The target is an anti-sigma factor from Actinomycetota, possibly just one domain of it.

Target sequence: MISMVGAGSERDARASIELQPQDEAGNWPMQVLVRGLEPSRDRDDFYELWLTRDGRTIASCGRFIVAGGLTTVQLSVPYGLRRYDGWVVTRAGSDEILLTTS

Starting nanobody, numbered sequentially along the chain: EVQLVESGGGLVQAGGSLRLSCAASGFLNKYSTMTWYRQAPGKEREWVAAITYSGITAYADSVKGRFTISRDNSKNTVYLQMNSLKPEDTAVYYCNVNISRPGQLNENYWGQGTQVTVSS

All structures and outcomes here come from computation, not from experimental measurement.

## Mutant 1: Thr33His, Ser100Asn

The binder's Thr33 (CDR1) packs against target Leu70 and hydrogen-bonds to Thr72, while its Ser100 (CDR3) touches target Val73 and hydrogen-bonds to the Gln74 backbone. Should the binder carry Thr33His and Ser100Asn, its predicted affinity falls sharply, and no reliable pose emerges. Both small residues sit against a target strand, where larger ones may not fit.

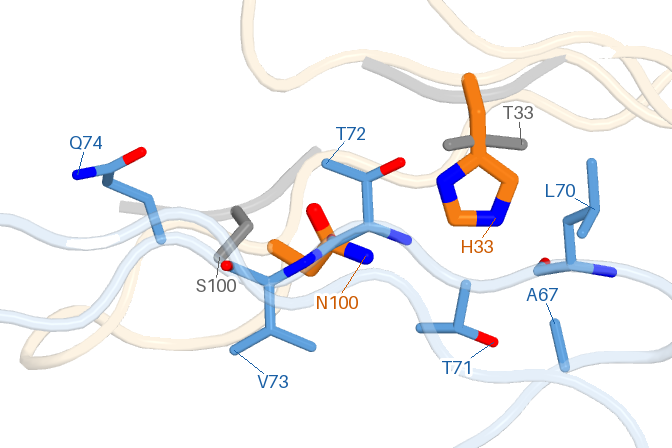
Ser100Asn and Thr33His overlaid on the baseline pose near Leu70, Thr72 and Gln74, with old side chains gray, new ones orange and target residues blue. The close-ups each come from a single predicted structure, whose polar contacts are dashed; a bond that most other predictions lack is treated as absent in the text.

## Mutant 2: Thr33Trp, Leu105Thr

Thr33 changes again, along with CDR3's Leu105, which rests against target Arg43, Arg63, Phe64 and Ile65. With Thr33Trp and Leu105Thr, modelled binding comes out much weaker than for the baseline. The complex cannot be placed confidently. Tryptophan may crowd the strand, and threonine offers less nonpolar surface than leucine.

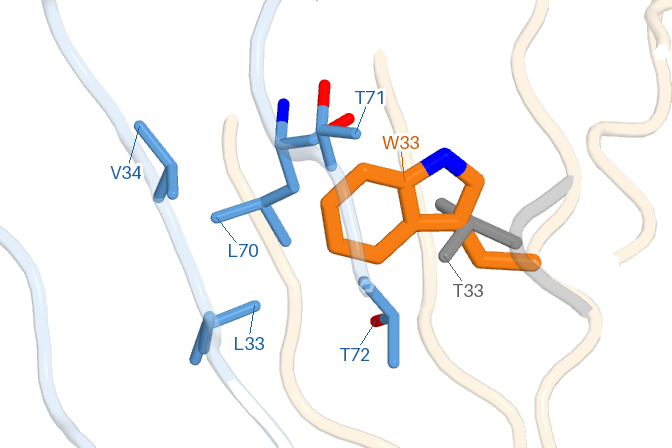
Thr33Trp overlaid on the baseline pose near target Leu33, Leu70 and Thr72.

## Mutant 3: Asn29Ser, Ser100Gly

CDR1's Asn29 has no lasting target contact, whereas Ser100 lies against target Val73 and Gln74. The resulting binder is predicted to be far looser than the baseline, with no dependable pose. I suspect the glycine, which removes a contacting side chain and may loosen the loop.

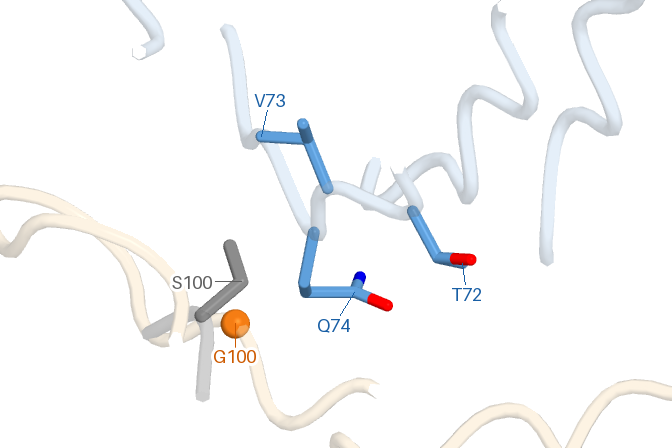
Ser100Gly beside target Thr72, Val73 and Gln74.

## Mutant 4: Ser100Asp, Asn106His

Like Ser100, CDR3's Asn106 hydrogen-bonds to the target backbone, in its case at Ile65, which it also packs against. With both replaced, expected affinity drops steeply and the pose is uncertain. Aspartate's charge is costly to bury, and histidine may not reproduce asparagine's bonding geometry.

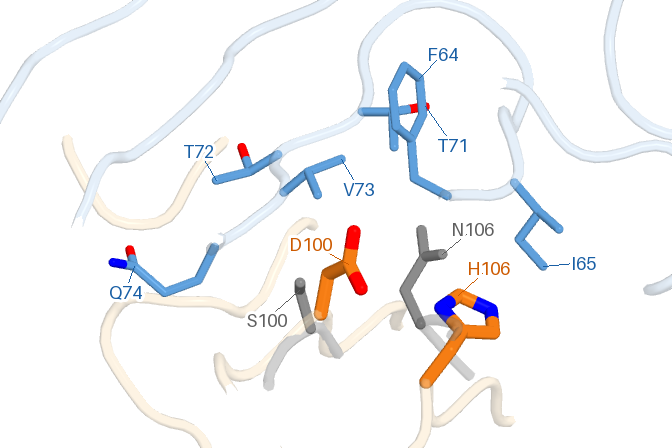
Ser100Asp and Asn106His overlaid on the baseline pose near target Ile65, Val73 and Gln74.

## Mutant 5: Tyr31Asn, Thr33Val

In CDR1, Tyr31 leans on target Gln74, and Thr33 meets target Leu70 and Thr72. With Tyr31Asn and Thr33Val, computed binding is much weaker, and no convincing complex forms. Valine has threonine's shape without its hydroxyl, so losing the bond to Thr72 is a plausible cause, though the pair cannot establish that.

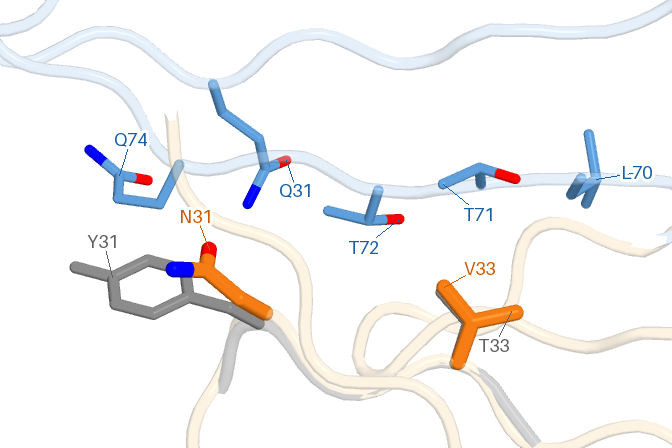
Tyr31Asn and Thr33Val overlaid on the baseline pose near target Gln31, Thr72 and Gln74.

## Mutant 6: Thr35Ser, Ser100Leu

The binder's Thr35 only grazes target Gly68, while Ser100 sits against target Val73 and Gln74. This mutant is modelled as a far looser binder, without a trustworthy pose. Leucine is bulky and has no hydroxyl, so it seems the more disruptive change.

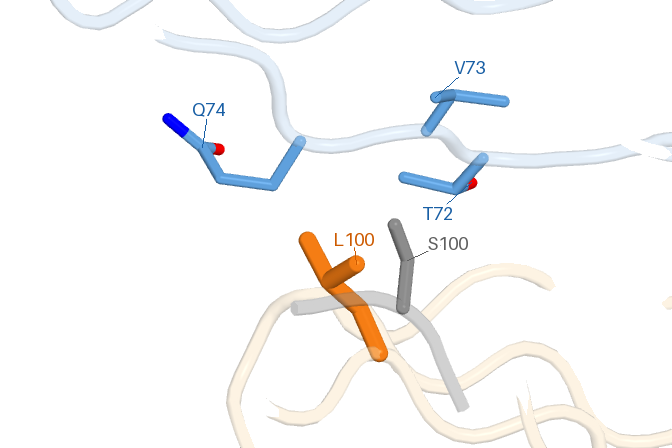
Ser100Leu overlaid on the baseline pose near target Thr72, Val73 and Gln74.

## Mutant 7: Ser54Asn, Ile56Leu

In CDR2, Ser54 makes no consistent contact and Ile56 packs against target Leu33. Should the binder carry Ser54Asn and Ile56Leu, its predicted affinity rises, and this becomes the baseline. Asn54 stays off the target, Leu56 now meets target Leu70, and binder Tyr31 gains a hydrogen bond to Gln74. Leucine's branching may suit this nonpolar patch, although an indirect effect of Asn54 is possible.

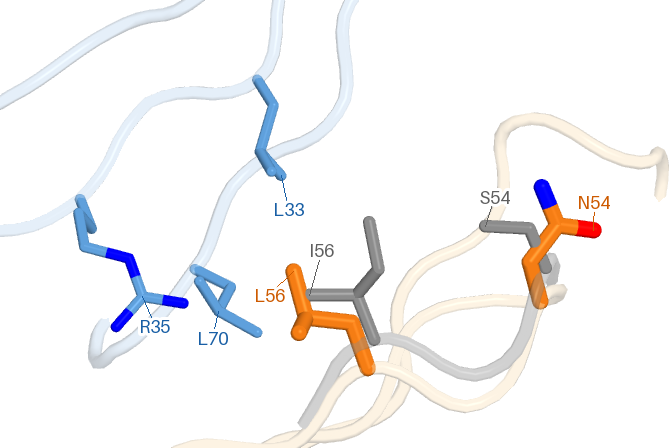
Ile56Leu and Ser54Asn with target Leu33, Arg35 and Leu70.

## Mutant 8: Leu56Val, Asn96Asp

Leu56 touches target Leu70, and CDR3's Asn96 just brushes target Ala67. With Leu56Val and Asn96Asp, predicted binding comes out weaker than for the baseline. Both new residues keep the same partners, so the contacts don't explain the loss. Valine's shorter reach or the added charge might be responsible.

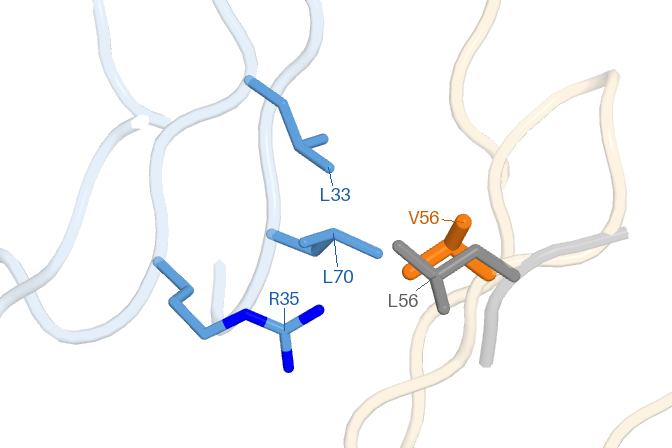
Leu56Val near target Leu33, Arg35 and Leu70.

## Mutant 9: Ser100Gly, Leu105Lys

These mutations replace the serine at target Val73 and Gln74 and the leucine at target Arg43, Arg63, Phe64 and Ile65. The result is expected to bind far more loosely than the baseline, and its placement is unresolved. Besides the possible cost of glycine, lysine would bring a positive charge toward two arginines.

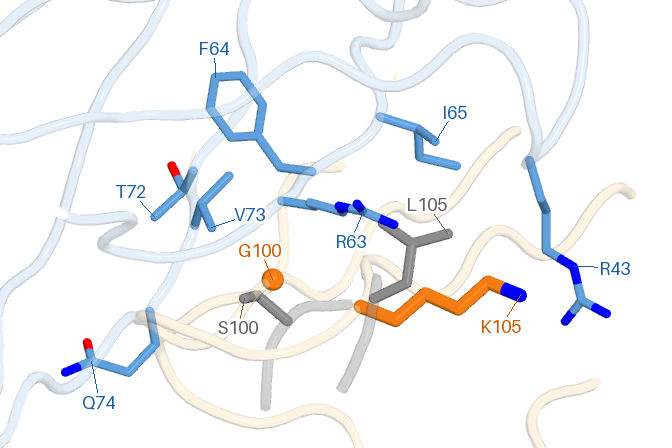
Leu105Lys and Ser100Gly overlaid on the baseline pose near target Arg43, Arg63 and Val73.

## Mutant 10: Ala50His, Leu105Val

CDR2's Ala50 sits against target Leu70, and Leu105 against the patch around target Phe64. With both mutated, computed affinity falls a long way and no clear pose is found. Histidine may be too large for alanine's space, while valine, though hydrophobic, may not reach as far as leucine.

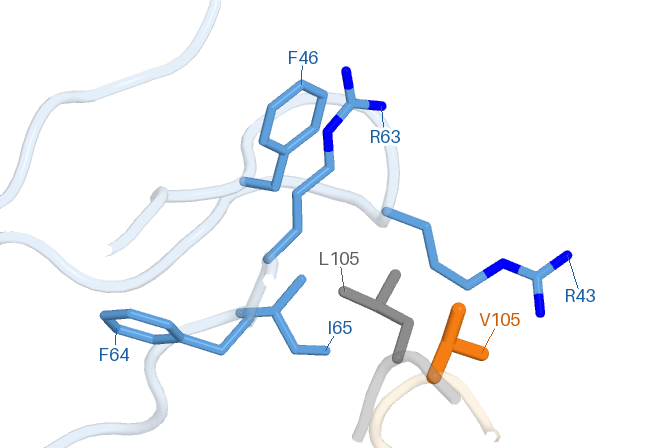
Leu105Val overlaid on the baseline pose near target Arg43, Arg63, Phe64 and Ile65.

## Mutant 11: Ile99Val, Asn108Leu

In CDR3, Ile99 has no stable contact, and Asn108 only skims target Ile65 and Ala67. With Ile99Val and Asn108Leu, modelled binding comes out stronger, and both carry forward into the baseline. Leu108 packs against Ile65 and Ala67, Val99 stays clear of the target, and binder Asn98 gains a hydrogen bond to the Thr72 backbone. Covering two nonpolar side chains with leucine is the likeliest benefit, though Val99 may help shape the loop.

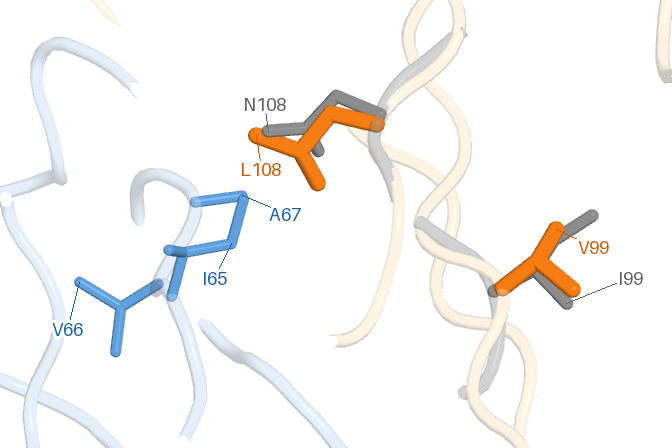
Asn108Leu and Ile99Val with target Ile65, Val66 and Ala67.

## Mutant 12: Leu105Tyr, Asn106His

Leu105 occupies its usual patch, and Asn106 now touches target Phe64, Ile65 and Val73 while bonding to the Ile65 backbone. The mutant is predicted to be a much looser binder than the baseline, with no credible pose. Two adjacent rings may be more than this closely packed site can accept.

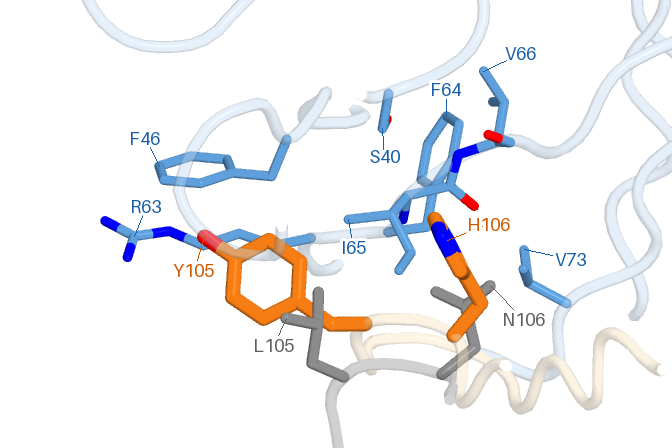
Asn106His and Leu105Tyr overlaid on the baseline pose near target Arg63, Phe64, Ile65 and Val73.

## Mutant 13: Ala58Asp, Ser100Asn

CDR2's Ala58 rests on target Gly69 and Leu70, and Ser100 still meets target Val73 and Gln74. Should the binder carry Ala58Asp and Ser100Asn, its expected affinity falls sharply. Asp58 keeps touching Leu70 and forms a salt bridge with target Arg35. Asn100 bonds to the Thr72 and Gln74 backbones and packs against Val73 and Gln74, but binder Pro102 loses its contact with Gln74. The extra polar bonds may not repay a shifted loop or a charge beside Leu70.

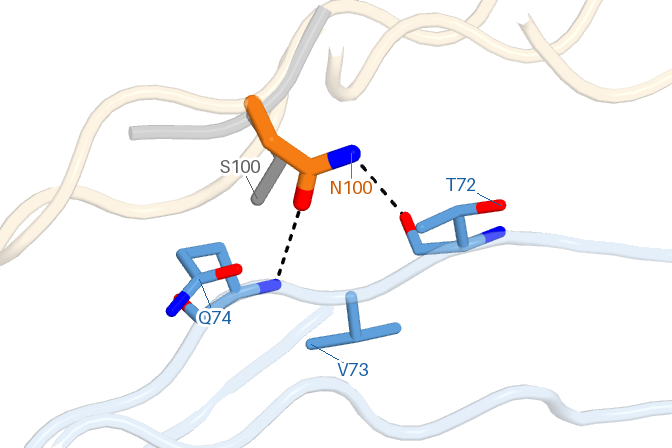
Ser100Asn beside target Thr72, Val73 and Gln74.

## Mutant 14: Tyr31Asn, Gly103Tyr

Binder Tyr31 now hydrogen-bonds to target Gln20 and Gln74 and packs against target Gln31, Thr72 and Gln74. CDR3's Gly103 has no regular partner. With Tyr31Asn and Gly103Tyr, predicted binding comes out stronger, making this the baseline.

Asn31 bonds to target Gln31 and Gln74, still touching the latter, and the binder's Lys30 backbone also bonds to Gln31. Tyr103 packs against target Ser76 and hydrogen-bonds to it and Asn27. Either mutation could supply the gain, since both match polar groups to a polar surface. Asn31's acceptance here also points to Thr33Val as the problem in mutant 5.

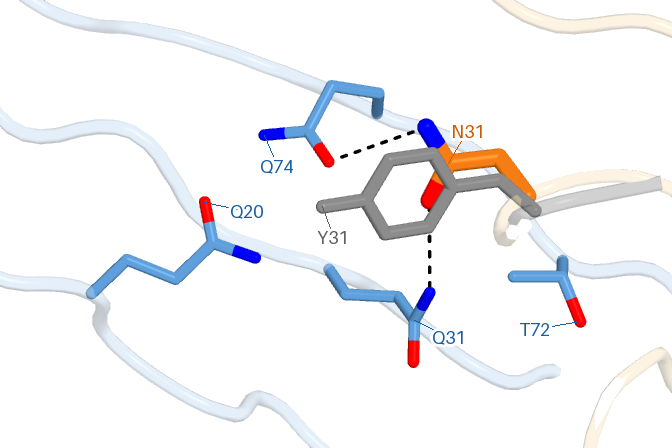
Tyr31Asn among target Gln20, Gln31, Thr72 and Gln74.

## Mutant 15: Ser100Pro, Leu105Arg

Ser100 still bonds to the target's Gln74 backbone, and Leu105 still lies by target Arg43 and Arg63. This binder is computed to be far looser than the baseline, and its pose is undetermined. Proline cannot donate a hydrogen bond and constrains the loop, while arginine would face like charges.

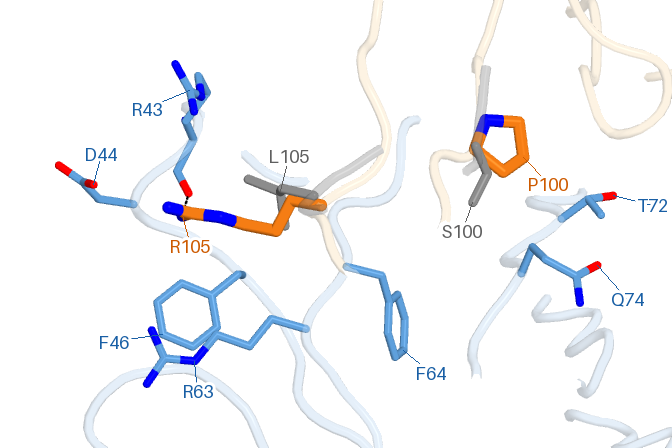
Leu105Arg and Ser100Pro near target Arg43, Arg63, Phe64 and Gln74.

## Mutant 16: Asn31Gln, Thr33Ile

Binder Asn31 bonds to target Gln31 and Gln74, while Thr33 touches target Leu70 and bonds to Thr72's side chain and backbone. With Asn31Gln and Thr33Ile, predicted affinity drops substantially. The new glutamine keeps asparagine's contacts. Ile33 packs against Leu70, Thr71 and Thr72 but makes neither hydrogen bond. Binder Lys30 loses its bond, and Thr52 and Ala58 leave Leu70, suggesting that threonine's hydroxyl helps seat both CDR1 and CDR2.

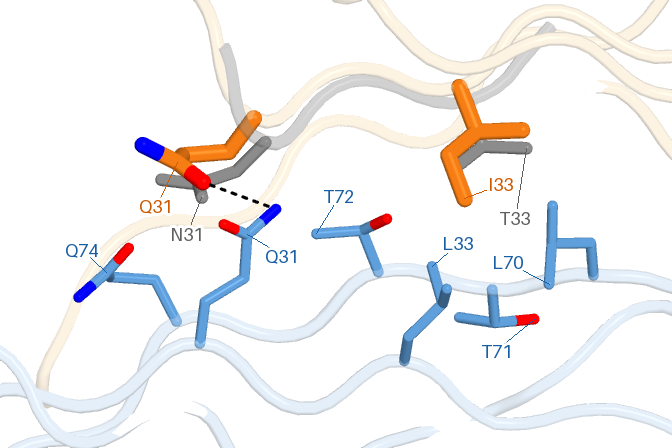
Thr33Ile and Asn31Gln near target Gln31, Leu70, Thr72 and Gln74.

## What the predictions favor

The best design is mutant 14, carrying Tyr31Asn, Ser54Asn, Ile56Leu, Ile99Val, Gly103Tyr and Asn108Leu. It has a confidently modelled interface and is predicted to bind far better than the start.

Its sequence: EVQLVESGGGLVQAGGSLRLSCAASGFLNKNSTMTWYRQAPGKEREWVAAITYNGLTAYADSVKGRFTISRDNSKNTVYLQMNSLKPEDTAVYYCNVNVSRPYQLNELYWGQGTQVTVSS

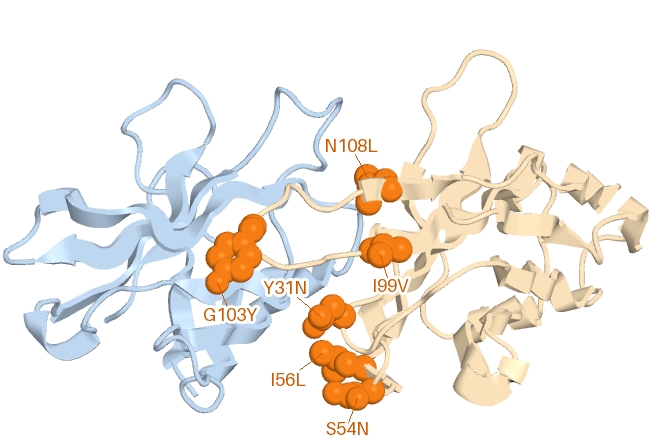
The whole final complex, with the target pale blue, the binder pale orange and the side chains that differ from the start as orange spheres.

The predictions favor compact polar residues that hydrogen-bond along the target's strands: binder Thr33 and Asn98 at Thr72, Ser100 at Gln74, and Asn106 at Ile65. Around these, the binder's Ala50, Thr52 and Ala58 cover target Leu70, while framework Tyr37 and Trp47 hold the loop at Gly68 and Gly69.

Leucine suits binder position 105, against target Phe64 and its neighbors, and position 108, against Ile65 and Ala67. The target's polar surface at Gln31, Gln74, Asn27 and Ser76 favors hydrogen-bonding side chains such as binder Asn31 and Tyr103.

Avoid replacing Thr33, Ser100, Leu105 or Asn106, and be wary of bulk or charge beside target Leu70 and of positive charge near target Arg43 and Arg63. Every mutant altering one of those four binder residues is predicted to bind much worse, although mutations always come in pairs, so individual blame remains an inference. The predicted gains come from keeping that core and refining its edges.